Side-chain substitutions in a nanobody designed against a nucleotidyltransferase domain-containing protein

The target was a nucleotidyltransferase domain-containing protein from Actinomycetota, possibly represented here by a single domain. The binding site combined helical surfaces in the N-terminal part of the chain with a loop near its C terminus. The binder was a nanobody (VHH) of 114 residues. All structures and effects on binding described here were computed, and none was measured.

Target sequence: MAPLTQLVLMSFGPPLVIAEEFEEIKGLEGLFIFGSWAARQSGQSGPSPRDIDVLVVGVVDRDTAYDAAIQSERRLGREVNVTIRTSQQWTNANDAFSMQVKESPQLKLL

Starting nanobody sequence: QVQLQESGGGLVQAGGSLRLSCAASGSDISDMLAGWYRQAPGKQREFVAISYQGEGVAAGSVKGRFTISRDNAKNTVYLQMNSLEPEDTAVYYCNVQNFNAAYWGQGTQVTVSA

A model of the two together, with the target as the first chain:
Amino acid sequence: MAPLTQLVLMSFGPPLVIAEEFEEIKGLEGLFIFGSWAARQSGQSGPSPRDIDVLVVGVVDRDTAYDAAIQSERRLGREVNVTIRTSQQWTNANDAFSMQVKESPQLKLL
Amino acid sequence: QVQLQESGGGLVQAGGSLRLSCAASGSDISDMLAGWYRQAPGKQREFVAISYQGEGVAAGSVKGRFTISRDNAKNTVYLQMNSLEPEDTAVYYCNVQNFNAAYWGQGTQVTVSA
Repeated sequence: MAPLTQLVLMSFGPPLVIAEEFEEIKGLEGLFIFGSWAARQSGQSGPSPRDIDVLVVGVVDRDTAYDAAIQSERRLGREVNVTIRTSQQWTNANDAFSMQVKESPQLKLL
Repeated sequence: QVQLQESGGGLVQAGGSLRLSCAASGSDISDMLAGWYRQAPGKQREFVAISYQGEGVAAGSVKGRFTISRDNAKNTVYLQMNSLEPEDTAVYYCNVQNFNAAYWGQGTQVTVSA
């Protein structure tokens, strides 16, 4: 029989689950999936990713964003890693992380 | 290249309904994430609903009132908007994307009068 985790994944998939858990966070200005999971979904070859990388853009409460990631992990059965940037940091690409993400496969959820 | 054309916007009284359509041309969008976003005057664009792999999620503020759907045979995305409120007044934008590209429509105005 299929485990409950597989049924949930078939119903929502990572993009929808993440969007649902994060959408009401105050100060949220953008939400993206990036990293190796996004790269595999874009057709780039490589190892199967164990986690899903999420970028939160905005002036958000860190604990609230972390709690949304935990709820996403419970629903998806995969680790969800959150990185937070302000819109200024993201727009200006002030660090290597922001530059690398802008040059890589990504999906803007919100 | 994907071109998106929104339609179905207009003026409606509070409590009314509208159905927005987003017809895509150029390429099939059935495997893409589809979404509706809105922007009211003086506010930032906000998420309304997305659909992926046969399922959809709506923002908490419109959950139960708005439903995203698709007809892949017509290469078209819909937003059914029920129980409309003046606060729903905005320009509504259709979006489709995958991890390599994103496409936006030009927007359609929805105005809800008291």

Residues are numbered sequentially along each chain, without an antibody numbering scheme. In the starting model, the binder's second complementarity-determining region (CDR2) lay along a target helix. Binder I50, Y52 and E55 gathered around target L16, with Y52 also reaching target P15. Binder V57 rested on target E20, and the backbone of binder G60 formed a hydrogen bond to target E23.

At the target's C-terminal loop, binder L33 met L107, binder F47 met L110, and binder Q97 lay against L107 and K108. In CDR3, F99 sat between this loop and the target helix carrying A38, Q41 and S42, and the neighbouring N100 contacted target S42. Each step was made on the best design so far and compared with it, beginning with this starting design.

Step 1. With A59K/Q97W/N100E in place, predicted binding to the target was far weaker than for the starting design. A59 in CDR2 had only grazed target E23, whereas Q97 and N100 in CDR3 had formed hydrogen bonds to the backbone of target K108 and S42, respectively. The variant could not be placed reliably on the target, so its contacts were unknown. Disruption of those bonds was a possible cause, but this step did not separate the three substitutions.

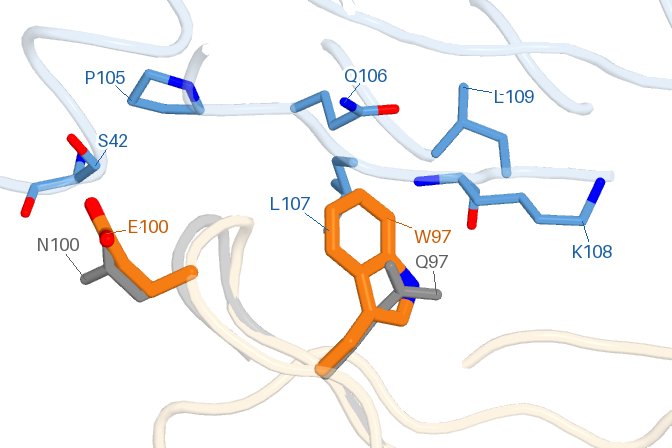
Q97W and N100E overlaid on the earlier pose near target S42, L107 and K108, with old side chains in gray, new ones in orange and target residues in blue. These views use one predicted model apiece and draw its polar contacts as dashes; the text counts only contacts that most of the models share.

Step 2. I50E was predicted to make a much poorer binder than the starting design. I50 in CDR2 had packed against target L16, and no dependable pose emerged with glutamate. The likely explanation was that a carboxylate pays a high price for leaving water, and a leucine side chain offers it no polar partner in return.

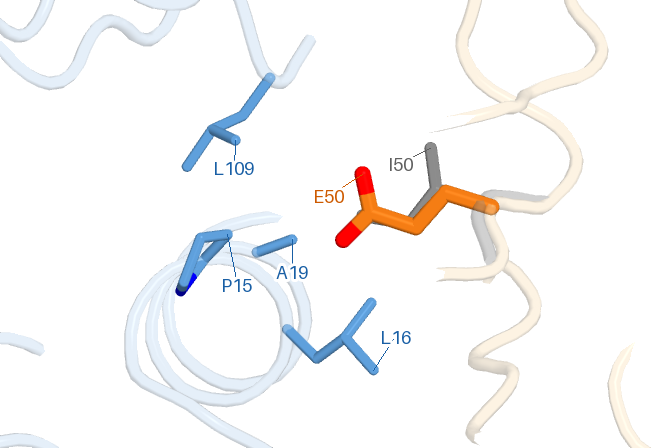
I50E overlaid on the earlier pose, with target P15, L16, A19 and L109.

Step 3. Computed binding strength for the Q97V variant was far lower than for the starting design. Glutamine had stretched along target L107 and K108 and hydrogen-bonded to the K108 backbone. Valine is shorter and has no polar group with which to make that bond. This may account for the loss, although the variant's pose was too uncertain to confirm it.

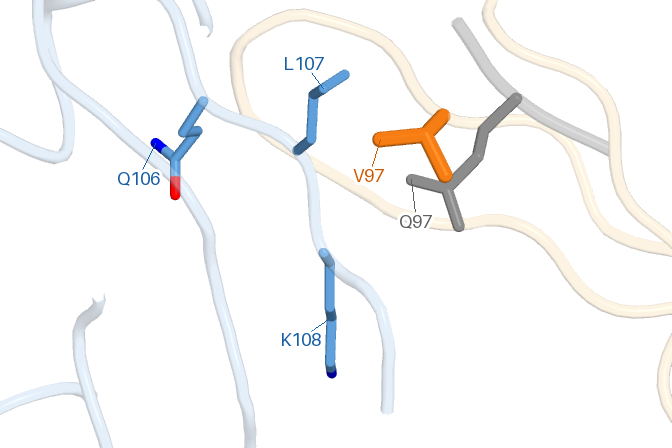
Q97V beside target Q106, L107 and K108.

Step 4. With Q97W alone, modelled binding was far weaker than for the starting design. No reliable arrangement replaced the glutamine's contacts with target L107 and K108. This substitution was thus sufficient for a loss like that in step 1. Together with the valine result, it suggested that neither a small nor a bulky hydrophobic residue could stand in for a flexible, polar-tipped side chain here.

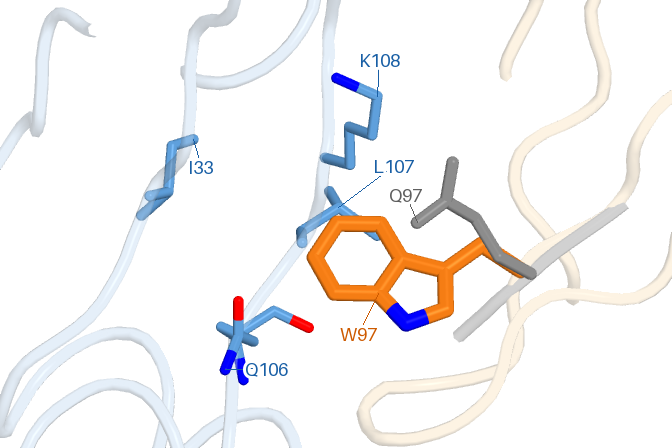
Q97W overlaid on the earlier pose, with target I33, Q106, L107 and K108.

Step 5. E55Q/V57N/F99S was predicted to give a poorer binder than the starting design. E55 and V57 had rested on target L16 and E20, while F99 had contacted target I33, W37, A38, Q41, S42, Q106 and L107. The variant's position on the target was uncertain. A small, polar serine might have left the space around position 99 underfilled, but the CDR2 substitutions could also have contributed.

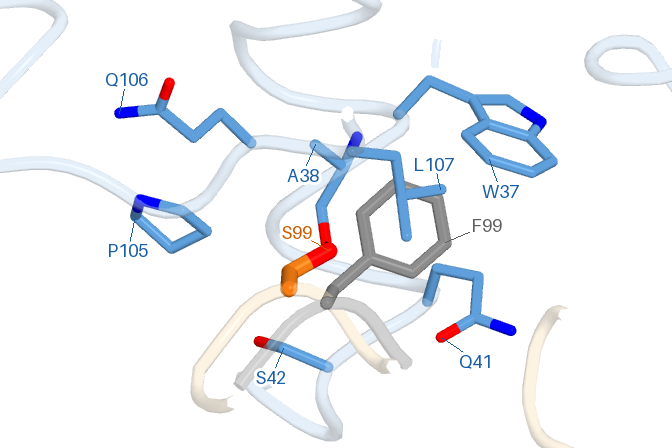
F99S among target W37, A38, Q41, S42, Q106 and L107.

Step 6. Predicted binding strength for the L33S variant was far below that of the starting design. L33 in CDR1 had made a hydrophobic contact with target L107, and the serine variant yielded no trustworthy pose. Serine probably offered too little nonpolar surface to cover the target loop or to support the surrounding binder side chains.

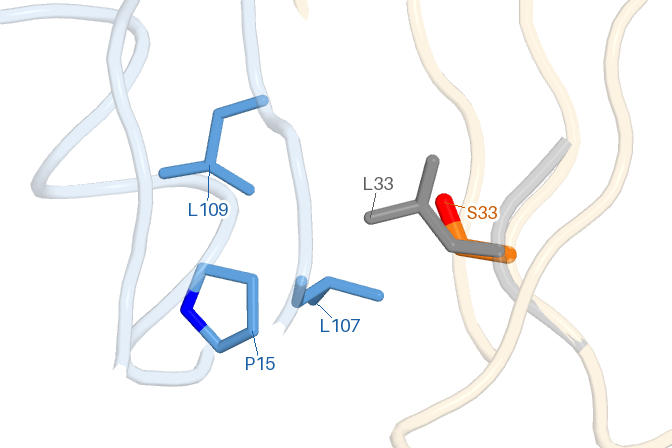
L33S overlaid on the earlier pose, with target P15, L107 and L109.

Step 7. With V57H in place, predicted binding was stronger than for the starting design. Valine at this CDR2 position had contacted only target E20, whereas histidine spanned A19, E20 and E23. The larger, polar ring plausibly suited this acidic stretch of helix better. Elsewhere, binder F99 gained a backbone-to-backbone hydrogen bond with target Q106. The V57H variant became the best design so far.

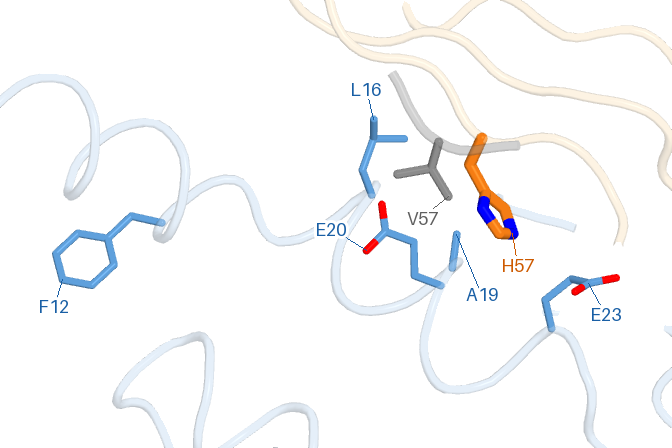
V57H alongside target L16, A19, E20 and E23.

Step 8. Adding G56S was predicted to make a better binder than V57H alone. Glycine in CDR2 had brushed target L16, and serine made similarly marginal contact with L16 and E20. These contacts did not explain the gain, although replacing a flexible glycine may have steadied the loop. G56S/V57H was carried forward.

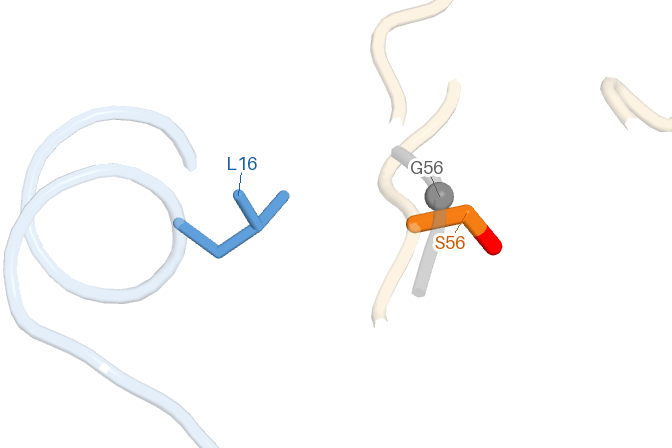
G56S near target L16.

Step 9. Computed binding strength for the Q97R variant was about level with the best design so far. Arginine kept the packing and backbone hydrogen bond at target K108 and added a bond to the L109 backbone, but no longer packed against L107. Binder L33 gained contact with target L109, and binder F99 with target P105, while H57 lost target A19 and F99 lost its bond to target Q106. Arginine was probably tolerated because, like glutamine, it has a polar end on a flexible chain. The substitution was not adopted at this step.

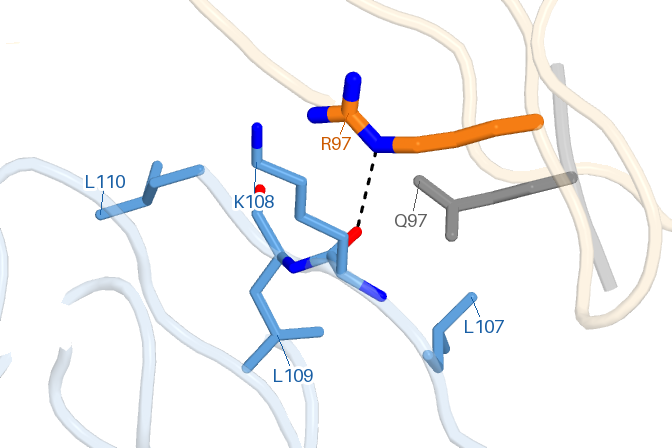
Q97R beside target L107, K108, L109 and L110.

Step 10. With N100D in place, modelled binding was weaker than for the best design so far. By this stage N100 in CDR3 only skimmed target S42 and P105, and aspartate did much the same while also brushing Q106. Such light contacts offered no clear explanation. An unpaired negative charge at the rim of the interface was one possibility.

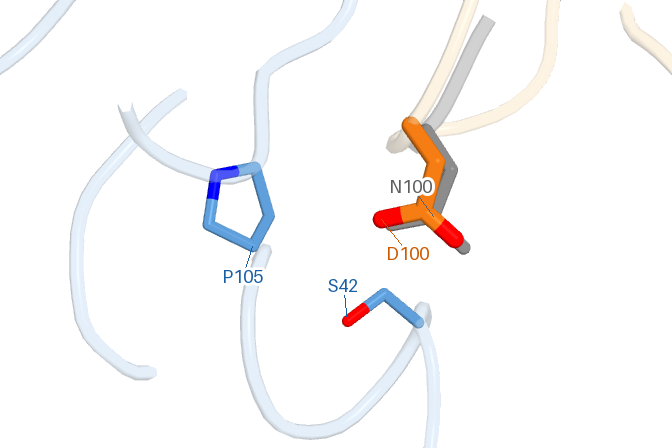
N100D near target S42 and P105.

Step 11. I50E/N100L was expected, from the computation, to bind far more poorly than the best design so far. I50 had still been packed against target L16, with N100 at the fringe near target S42 and P105, and the variant could not be positioned with confidence. Given step 2, a charge facing L16 was the probable cause. The effect of N100L remained unresolved.

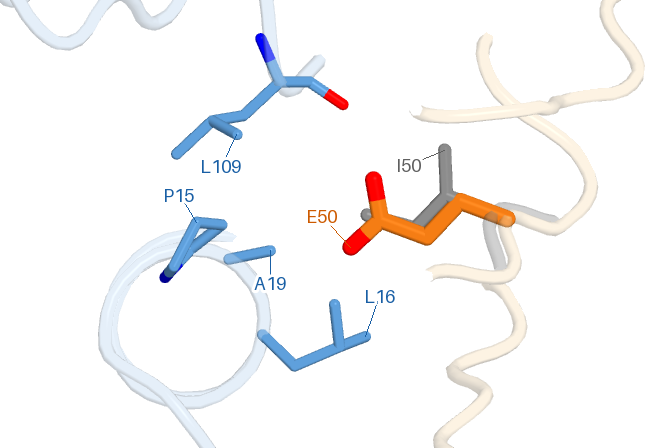
I50E superimposed on the earlier pose near target P15, L16, A19 and L109.

Step 12. Predicted binding strength for the Q97R/F99V variant was higher than for the best design so far. R97 lay against target L107 and K108, without the glutamine's hydrogen bond. V99 retained contact with target A38, Q41, S42, Q106 and L107, but gave up W37 and the backbone bond to Q106. Binder L33 also lost target L107, and binder H57 lost target A19. Because Q97R alone had been neutral in the same background, the gain pointed to F99V, at least in the presence of R97. The contacts did not account for it, though a compact hydrophobic residue may have fitted more easily between helix and loop. Both substitutions were kept, giving G56S/V57H/Q97R/F99V.

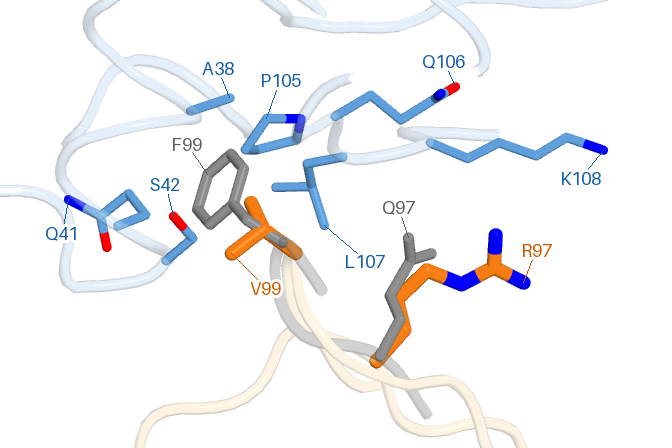
F99V and Q97R with target A38, Q41, S42, Q106, L107 and K108.

Step 13. With Q53F in place, computed binding was far weaker than for the best design so far. Q53 in CDR2 had made no consistent contact with the target, and the phenylalanine variant had no well-defined pose. The contacts therefore left this loss unexplained.

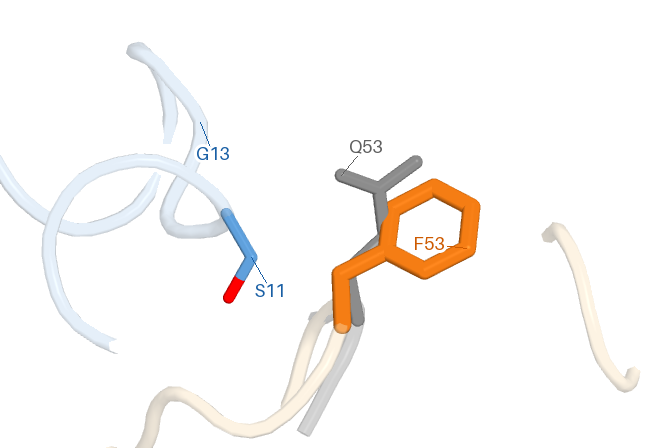
Q53F overlaid on the earlier pose, with target S11 and G13.

Step 14. E55Q was predicted to leave the binder roughly on par with the best design so far. Glutamate and glutamine both packed against target F12 and L16, and binder N100 regained its contact with target S42. The two side chains have similar length and shape, so the negative charge appeared dispensable in this background. The best design so far was unchanged.

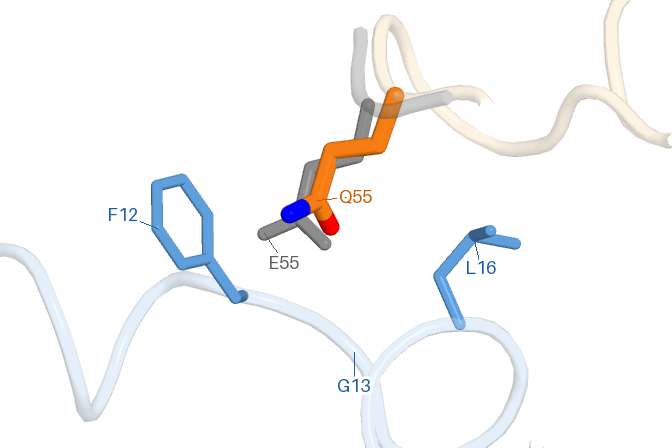
E55Q beside target F12, G13 and L16.

Step 15. Modelled binding strength for the S56V/H57K/V99H variant was far lower than for the best design so far. S56 had only grazed target L16, but H57 had lain on target E20 and E23 and hydrogen-bonded to E23, and V99 had occupied the space beside target A38 and L107. No reliable pose was obtained, despite the apparent charge match between lysine and the glutamates. Losing the ring at position 57 or adding polarity at position 99 could have been responsible, but neither was isolated.

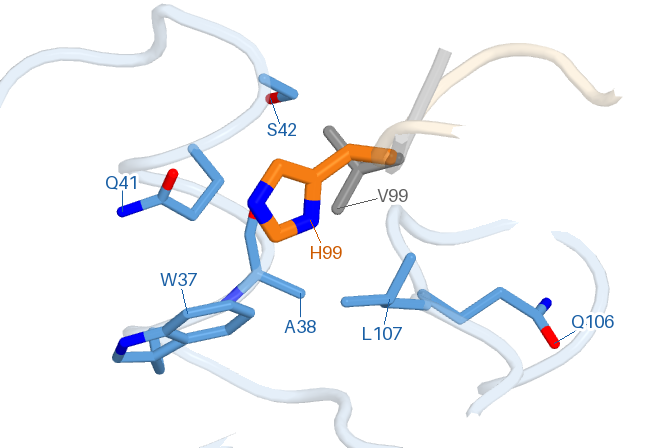
V99H overlaid on the earlier pose, with target W37, A38, Q41, S42, Q106 and L107.

Step 16. With H57R/A59S/V99S in place, predicted binding was much weaker than for the best design so far. A59 had been at the edge of target E23, while the other substitutions again removed the histidine bonded to E23 and the valine against target A38 and L107. The new contacts could not be established. As in steps 5 and 15, a polar residue at position 99 accompanied a loss, but position 57 had also changed each time, so their effects could not be separated.

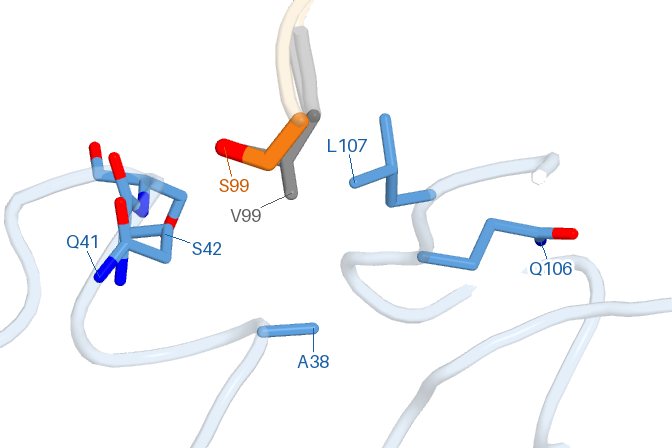
V99S overlaid on the earlier pose, with target A38, Q41, S42, Q106 and L107.

Step 17. E55D/S56Y/R97G was predicted to make a far poorer binder than the best design so far. Where E55 had packed against target F12 and L16, the shorter aspartate scarcely reached L16. Y56, despite its size, touched L16 as lightly as serine had. Glycine reduced the arginine's packing on target L107 and K108 to a glancing contact with L107. New contacts appeared from binder L33 to target L107 and from binder V99 to target P105, along with a hydrogen bond from binder Y37 to the target L109 backbone. These apparently did not offset the lost reach at positions 55 and 97, although no single substitution could be blamed.

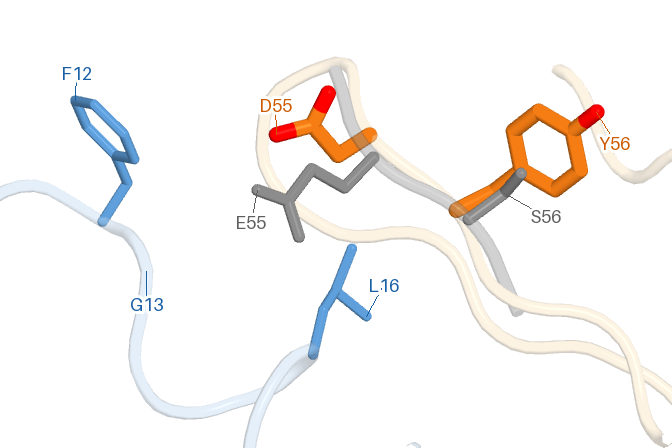
E55D and S56Y near target F12, G13 and L16.

Step 18. Computed binding strength for the Q53F/E55Q/A102D variant was far higher than for the best design so far. F53 packed against target F12, where glutamine had made no lasting contact. Q55 stayed on target L16 and exchanged packing on F12 for a hydrogen bond to its backbone, and binder N100 again met target S42. Position 102 in CDR3 had no consistent target contact before or after. Since Q53F alone had been strongly unfavourable and E55Q alone neutral, the two may have cooperated, with the amide anchoring CDR2 so that the aromatic rings could meet. A102D was never tested alone, however, and an indirect contribution remained possible. All three substitutions were kept.

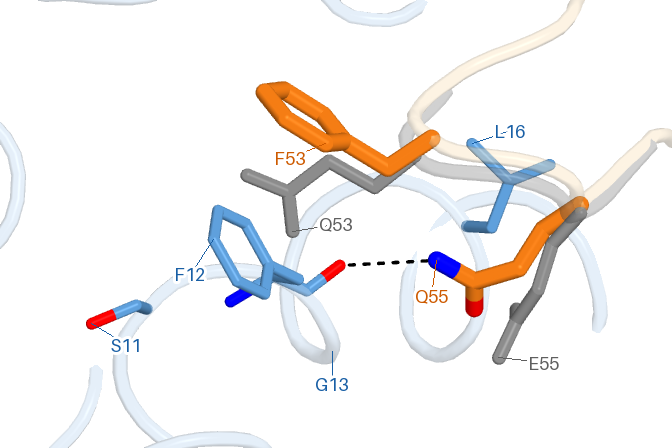
E55Q and Q53F with target S11, F12, G13 and L16.

The best design overall came from step 18 and carried Q53F/E55Q/G56S/V57H/Q97R/F99V/A102D. It was predicted to bind far more strongly than the starting design, and its interface was modelled with confidence.

Final nanobody sequence: QVQLQESGGGLVQAGGSLRLSCAASGSDISDMLAGWYRQAPGKQREFVAISYFGQSHAAGSVKGRFTISRDNAKNTVYLQMNSLEPEDTAVYYCNVRNVNADYWGQGTQVTVSA

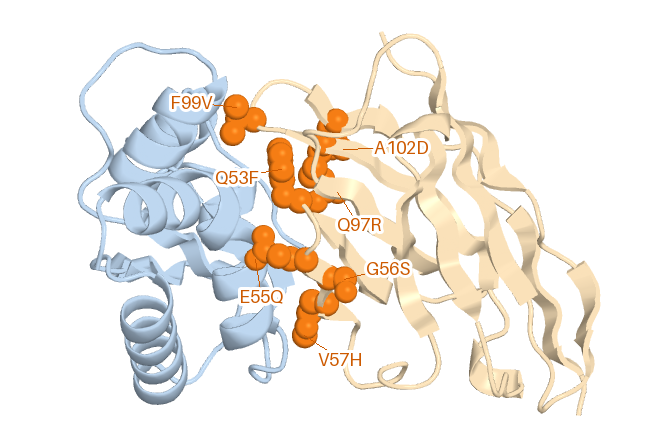
The whole final complex, with the target in pale blue, the binder in pale orange and side chains that differ from the start as orange spheres.

Overall, the predictions favoured a binder that covered the target's nonpolar patches and placed polar groups at their edges. Along target F12, P15 and L16, this meant hydrophobic I50 and aromatic Y52 in the binder, with F53 favoured only in the company of Q55 and D102. Serine was preferred to glycine at binder position 56, and histidine to valine at position 57, facing target E20 and E23. At the C-terminal loop, binder L33 covered target L109, and framework residues Y37 and F47 covered target L110. Binder position 97 called for a long, flexible, polar side chain, glutamine or arginine, able to reach the target K108 backbone. Position 99 did best with a compact hydrophobic valine, alongside R97.

The predictions disfavoured glutamate at binder position 50, serine at 33, valine or tryptophan at 97, aspartate at 100, and F53 introduced alone. Polar residues at 99, lysine or arginine at 57, and a shortened side chain at 55 were also associated with weaker predicted binding, but only in combinations, so the case for avoiding them was less certain.